Designing a nanobody against a VRR-NUC domain-containing protein

Target sequence: MLENKIERYLKDEIEKINGKTFKFSSPGNNGVPDRIILHQGNTYFVELKKPGEKLRPLQKAVKKRFNKLGFNVYVLDSIDSVNGFIANIGGDQFHD

Starting nanobody, numbered sequentially rather than by an antibody scheme: EVQLVESGGGLVQAGGSLRLSCVASGIWYLPYLVAWYRQPPGNERDWVATILVDFYFSADSVKGRFTVSRDNAKNTLYLQMNSLEPEDTATYYCWDQRRPIWGQGTLVTVSS

Predicted starting complex, target first:
């Protein structure tokens, strides 16, 4: 329900599959995703939102720019969306 | 074939600086997303920093000390490391997740 509950769930589930989550901000890069997920050498960009909350206009613009570069920004606003994300990245095969 | 080649490692005293280079080999361009990792002796690889074109991200452990920059004209990514400490000792890698081949890395040794 609360954003920090979703954040904690994401962190816990990523750690179960030997990944890591990082929160950061990037000076001069407004609207960038607020999380980076590292799993088996792959980098995933995540934006956490409260249930029903939408991306701000600048965040939408940044997501479109990431998509043009070939990188998704996953918008996670529920336990179900986190579970879908975990299932998606768990299928990747590139690791040492 | 495209590989990223790391260079610039060496021995440096604590408090010193080094600049590592990451160059795309052959006729290929430096990928949009490139990450720096490091592997301390006897440990697993740890994330250091990532650049996606003009977006920059870094681990908290190196925030304020390491910076990443990109020179597309030279097809080169740089990792500027300042205020080095013995715990920064590691083999440093630049890595492209779309072509997940690890190179040889460049060894950085920080003496006390």
């Amino acid at each position: 329900m609360l954003e920090n509950k979703i954040e904690r769930y994401l962190k816990d589930e990523i750690e179960k599959i030997n990944g890591k989550t990082f929160k950061f901000s990037s000076p001069g890069n407004n609207g960038v995703p607020d999380r980076i997920i590292l799993h088996q050498g792959n980098t995933y960009f995540v934006e956490l939102k409260k249930p029903g909350e939408k991306l701000r206009p600048l965040q939408k613009a940044v997501k479109k720019r990431f998509n043009k570069l070939g990188f998704n920004v996953y918008v996670l606003d529920s336990i179900d969306s986190v579970n879908g994300f975990i299932a998606n990245i768990g299928g990747d095969q590139f690791h040492d | 074939e495209v590989q990223l080649v790391e260079s610039g490692g060496g021995l440096v005293q604590a408090g010193g600086s080094l600049r590592l280079s990451c160059v795309a080999s052959g006729i290929w361009y430096l990928p949009y997303l490139v990450a720096w990792y490091r592997q301390p002796p006897g440990n697993e690889r740890d994330w250091v920093a990532t650049i996606l074109v003009d977006f920059y991200f870094s681990a908290d452990s190196v925030k304020g000390r390491f910076t990443v920059s990109r020179d597309n004209a030279k097809n080169t990514l740089y990792l500027q490391m300042n205020s080095l400490e013995p715990e920064d000792t590691a083999t440093y890698y630049c890595w492209d997740q779309r072509r997940p081949i690890w190179g040889q890395g460049t060894l950085v040794t920080v003496s006390s």

All structures and binding outcomes here are computed, not measured.

Q: Should I worry about making L33H, D54E, F57Y and P100S in the starting nanobody?

A: These CDR residues have no contacts to report, since the start has no reliable pose. Yes, binding is predicted to worsen. The variant cannot be placed confidently either, so the cause is unclear. The start remains the baseline.

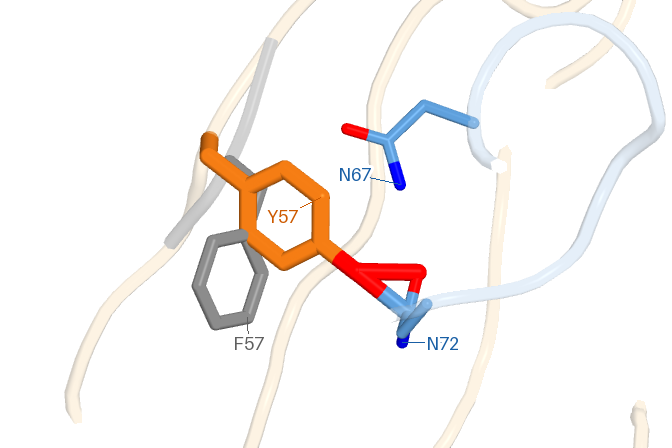
F57Y near target N67 and N72, with the old binder laid onto the new pose (old side chain gray, new orange, target blue). Only one of the repeated predictions is pictured each time, with dashes for its possible hydrogen bonds; the text counts only contacts that most of the models share.

Q: Do Y32V, V53G, Y56E and S58Y favour or disfavour binding?

A: The old residues, in CDR1 and CDR2, again have no known contacts. The changes favour predicted binding and become the baseline. A pose emerges: binder V32 rests on target L69, G53 grazes it, E56's backbone hydrogen-bonds to target S26, and Y58 lies against target P27. No single change can take the credit.

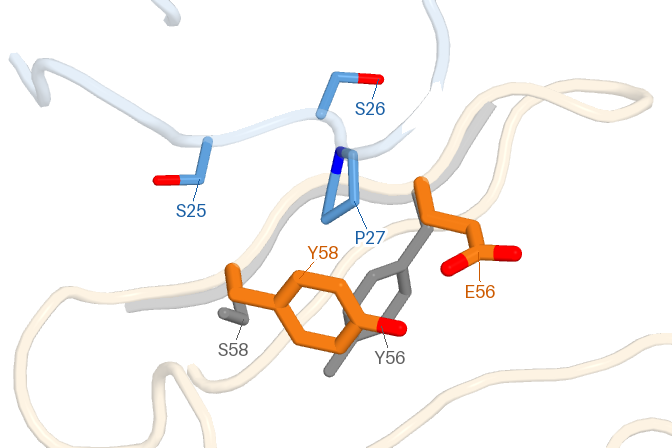
Y56E and S58Y with target S25, S26 and P27.

Q: How do L33M, L52Y, D54E and F57Q look?

A: L33 touches target T43, F45 and F71, while D54 brushes target N29. L52 sits against target F45, F66, L69 and F71, and F57 against target F24, S26, I36, F45 and F66. The prospects are very poor: predicted binding deteriorates sharply and the pose becomes uncertain. Polar groups at 52 and 57 probably suit this greasy surface badly.

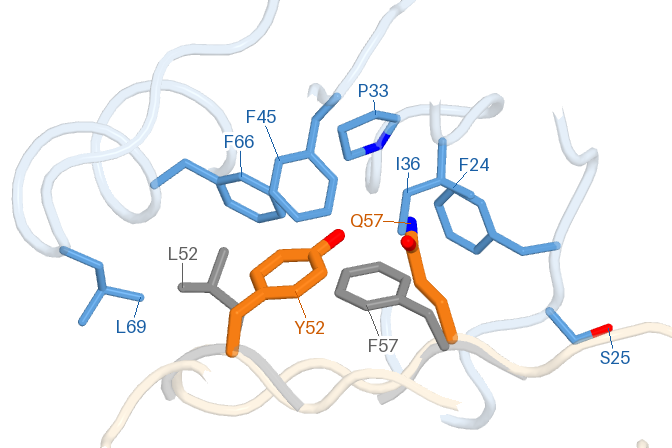
L52Y and F57Q on the earlier pose, near target F24, I36, F45, F66 and L69.

Q: Stronger, weaker or no change: where do L52K and D54I belong?

A: L52 occupies the target's hydrophobic patch, and D54 just reaches target N29. The prediction is a much weaker binder, with no dependable pose. Burying lysine's charge among phenylalanines is a likely cost, though D54I may contribute.

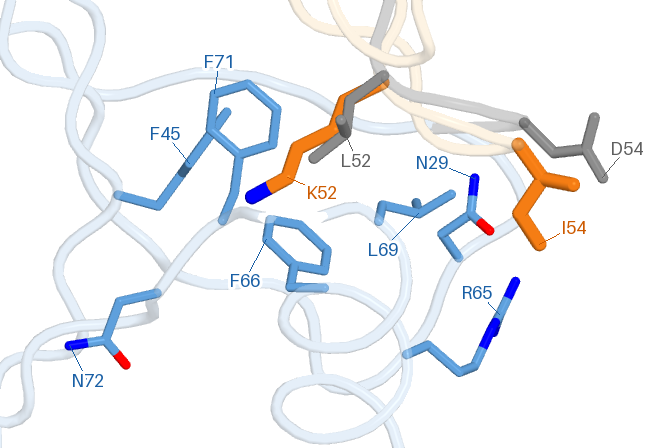
L52K and D54I on the earlier pose, near target N29, F45, F66, L69 and F71.

Q: Is R99N cause for concern?

A: R99, in CDR3, has no lasting contact with the target. No, it is predicted to enhance binding, and it joins the baseline. N99 makes no steady contact either, while binder Y58 and K63 lose their packing on target P27 and S25, respectively. The contacts do not explain the gain.

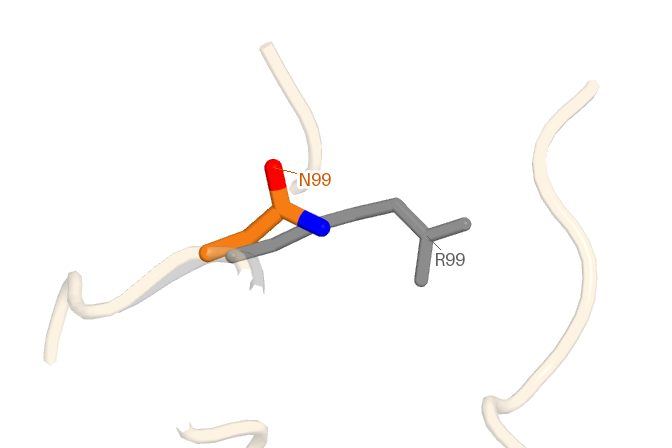
R99N, with no target residue close enough to draw.

Q: Does L52A help or hinder binding?

A: L52 nestles among target F45, F66, L69 and F71. The change strongly disfavours modelled binding, and no reliable pose survives. This step isolates position 52: alanine is hydrophobic, but presumably too short to fill leucine's space.

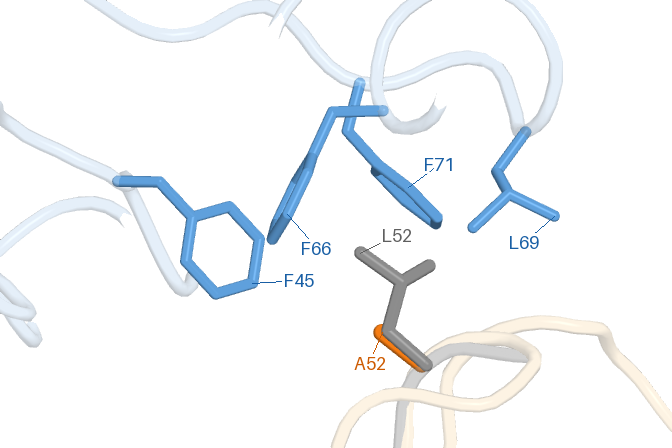
L52A with target F45, F66, L69 and F71.

Q: What is the outlook for F57L with P100K?

A: F57 contacts target F24, I36, F45 and F66, while P100 holds nothing steadily. Promising: predicted binding improves, and both enter the baseline. L57 keeps only target F24 and F45, and K100 hydrogen-bonds to target N42. Binder Y58 regains target P27 and forms a backbone-to-backbone hydrogen bond with target S25, although binder D46 loses its salt bridge to target K20. The smaller leucine may let CDR2 settle closer, but this step cannot separate the two changes.

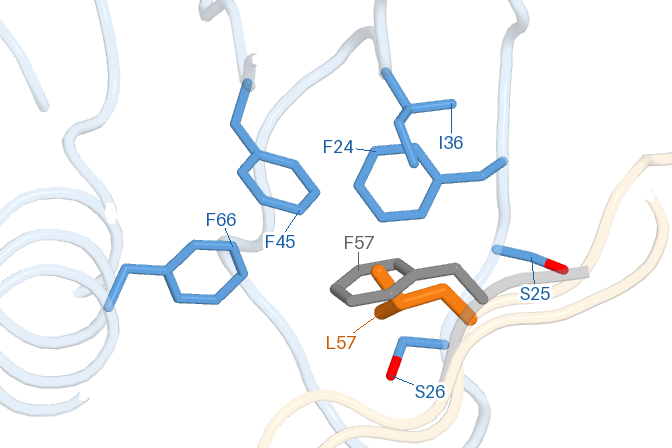
F57L with target F24, S25, S26, I36, F45 and F66.

Q: Which bin do L33I and Y58R fall into: stronger, weaker or unchanged?

A: L33 meets target T43 and F71, and Y58 holds target S25 and P27. Weaker, by prediction. The new residues keep all those partners, so the contacts offer little explanation. Isoleucine's branching may fit less well, or arginine may be a poorer match for proline than an aromatic ring.

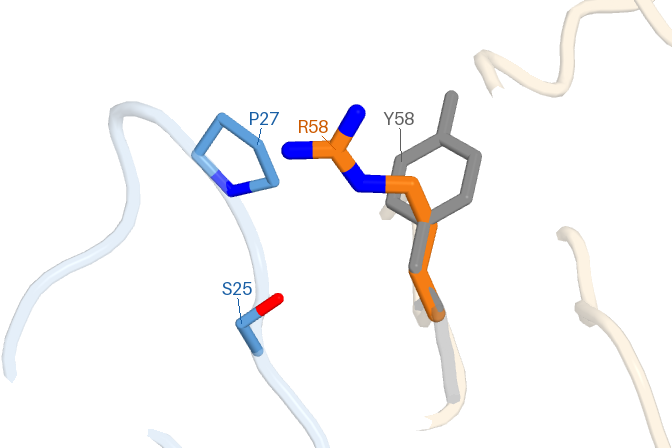
Y58R with target S25 and P27.

Q: Might R98K harm binding?

A: R98 makes no steady target contact. No, it seems to leave predicted binding alone, so the baseline keeps arginine. K98 also stays clear, and neighbouring Q97 trades a hydrogen bond to target G41's backbone for one to T43's. A charge-preserving swap away from the target plausibly matters little.

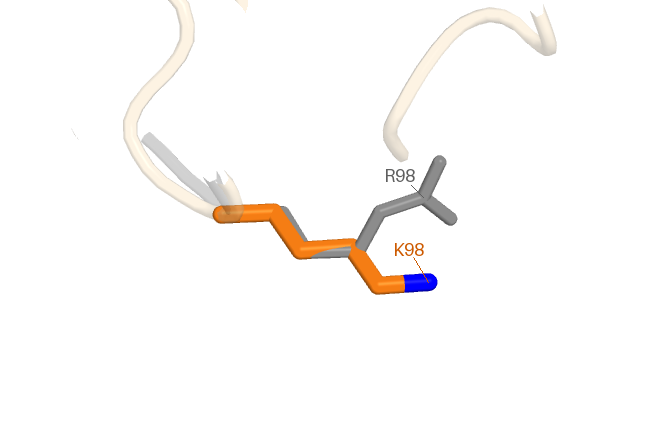
R98K, with no target residue near enough to show.

Q: Do L33T and Y58S work for or against binding?

A: L33 leans on target T43 and F71, while Y58 bonds to target S25 and covers P27. They heavily disfavour computed binding. T33 retains only F71, S58 keeps the backbone bond but loses P27, and binder V32 leaves target L69. New hydrogen bonds elsewhere apparently cannot replace the lost packing.

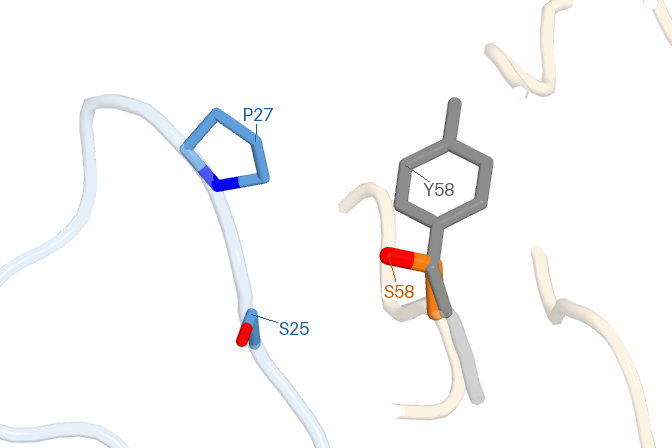
Y58S with target S25 and P27.

Q: How does L33F with E56P look for binding?

A: L33 touches target T43 and F71, and E56's backbone bonds to target S26. Poor: predicted binding declines. Both replacements keep those contacts, leaving the reason uncertain. Phenylalanine could crowd its site, or proline could strain CDR2.

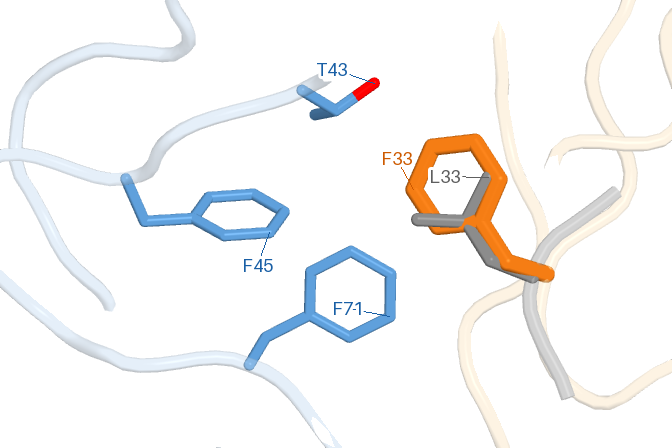
L33F with target T43, F45 and F71.

Q: Are V32G, L33I, L52Y and F55I together stronger, weaker or the same?

A: Binder V32, L33 and L52 cover target T43, F45, F66, L69 and F71 between them. F55 reaches the target's N29, V32, V62, R65, F66 and L69. The variant is predicted to be far weaker and has no trustworthy pose. Reshaping so much hydrophobic surface probably spoils the fit, though the blame cannot be divided.

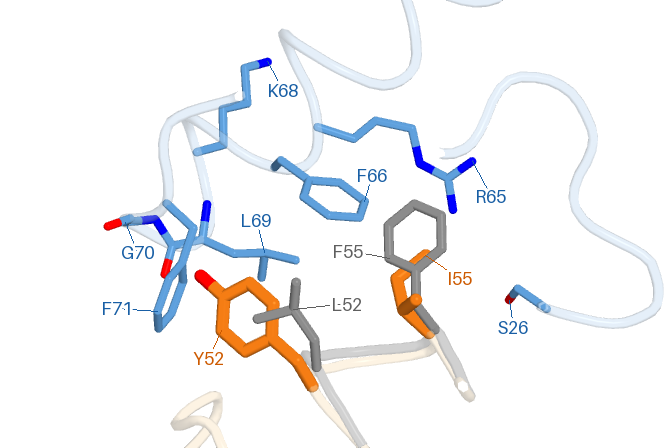
F55I and L52Y on the earlier pose, near target R65, F66, L69 and F71.

Q: Should A59P with R98K worry me?

A: A59 skims target K23, and R98 has no stable partner. No, the pair is expected to enhance binding, and both are kept. P59 lightly touches target F22 and K23, binder L33 regains target F45, and binder W95 bonds to target G41's backbone, while a few other contacts drop away. Since R98K alone was neutral, proline is the likely contributor, perhaps by stiffening the backbone beside Y58.

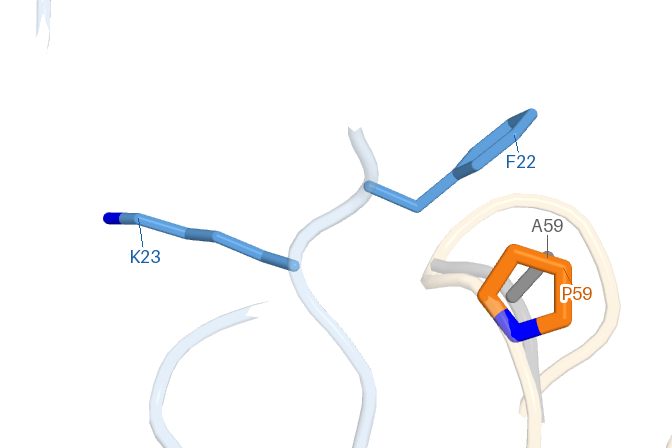
A59P with target F22 and K23.

Q: Is the reversal L57F favourable or unfavourable?

A: L57 rests on target F24 and F45. It disfavours predicted binding, even though F57 adds target S26, I36 and F66. Touching more residues need not mean fitting better, and the ring may be too bulky here. This suggests leucine contributed to the earlier gain with P100K.

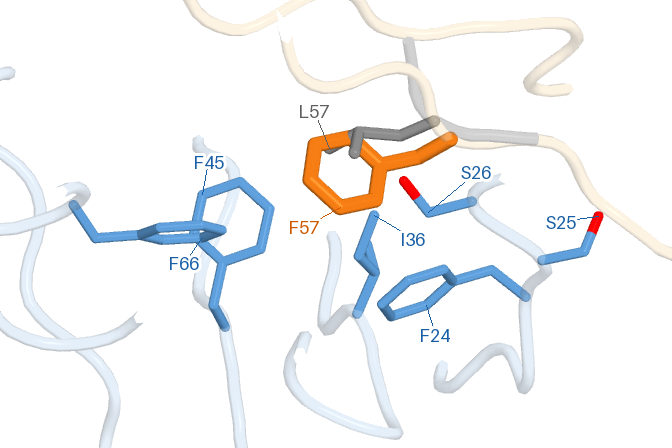
L57F with target F24, S26, I36, F45 and F66.

Q: How does V32A look?

A: Binder V32 sits against target L69. Unremarkable: modelled binding is about the same, and valine stays. Alanine only grazes L69, so this contact seems to contribute little.

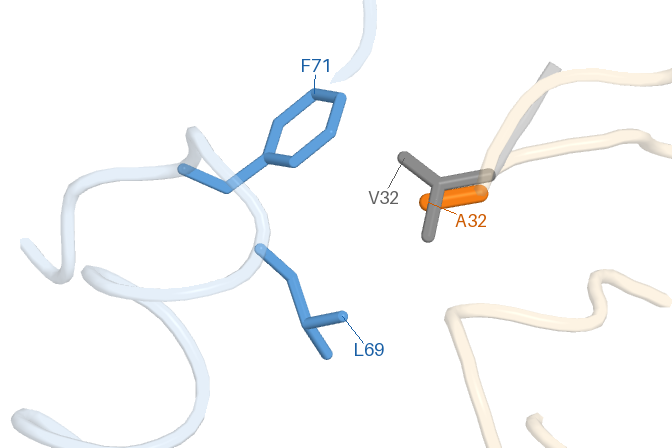
Binder V32A with target L69 and F71.

Q: Where do W28K, V32P, V34M and P59A sort: stronger, weaker or no change?

A: Binder W28 and V34 lack steady target contacts, V32 meets target L69, and P59 brushes target F22 and K23. The prediction is a weaker binder. P32 hardly reaches L69, and K28, M34 and A59 hold nothing steadily. Undoing the helpful proline at 59 may matter, as may disturbing CDR1's shape.

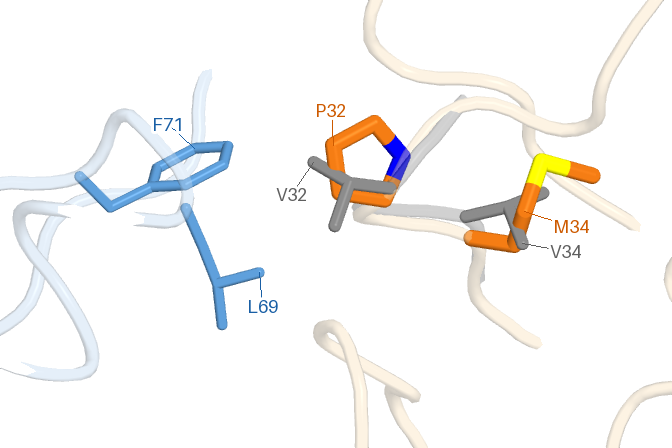
Binder V32P and V34M with target L69 and F71.

Q: Is there reason to worry about L33G, Y58Q, P59V and K98S?

A: L33 contacts target T43, F45 and F71, and Y58 holds target S25 and P27. P59 skims target F22 and K23, while K98 has no regular partner. Yes, binding is predicted to worsen greatly. Q58 and V59 keep their partners and S98 gains none, but G33 is left grazing F71. Binder L52 loses target F66 and L69, and F55 also loses L69. Removing the side chain at 33 may loosen the whole hydrophobic cluster.

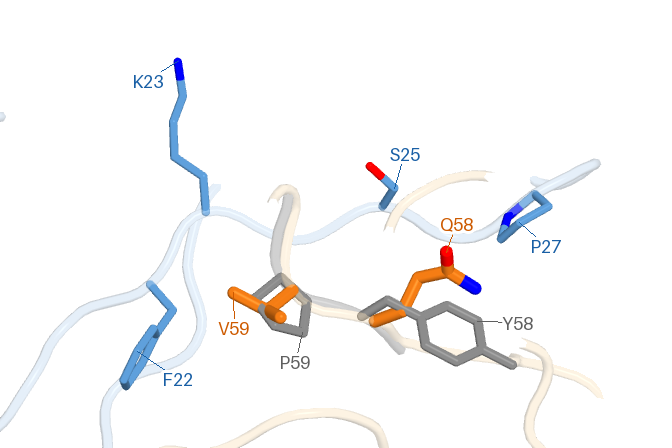
Y58Q and P59V with target F22, K23, S25 and P27.

The best design is the baseline set by A59P and R98K, which also carries Y32V, V53G, Y56E, F57L, S58Y, R99N and P100K. It has a confidently modelled interface and is predicted to bind far better than the start.

Final sequence: EVQLVESGGGLVQAGGSLRLSCVASGIWYLPVLVAWYRQPPGNERDWVATILGDFELYPDSVKGRFTVSRDNAKNTLYLQMNSLEPEDTATYYCWDQKNKIWGQGTLVTVSS

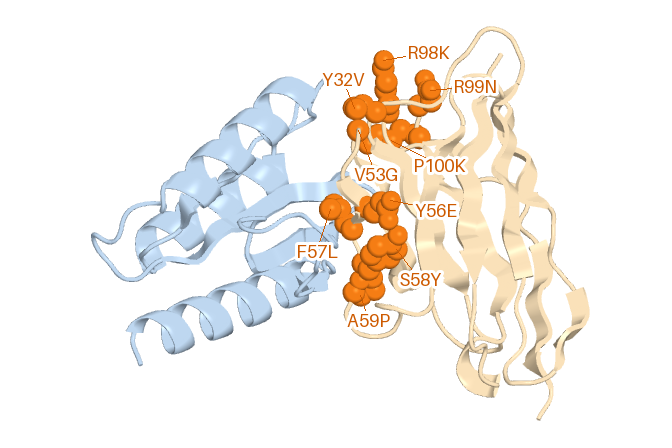
The final complex, target pale blue and binder pale orange, with side chains that differ from the start as orange spheres.

The predictions favour well-fitted hydrophobic side chains on the target's F24, F45, F66, L69 and F71. Leucine at binder position 52 has the clearest support, and leucine outdoes phenylalanine at 57. Binder L33 and F55 complete the cluster, though neither was changed alone, while position 32 accepts valine or alanine. Framework Y37 and W47, never varied, extend the packing across target F22, F24, I36 and L38.

Along the target's S25 to P27 loop, the models favour backbone hydrogen bonds from binder 56 and 58, with tyrosine at 58 and proline at 59. Polar contacts finish the interface: binder E44 pairs with target K20, and W95, Q97 and K100 bond to target G41, T43 and N42, respectively.

The predictions argue against shrinking L52, putting polar or charged groups into the hydrophobic cluster, and adding bulk at 57 merely to reach more of the target.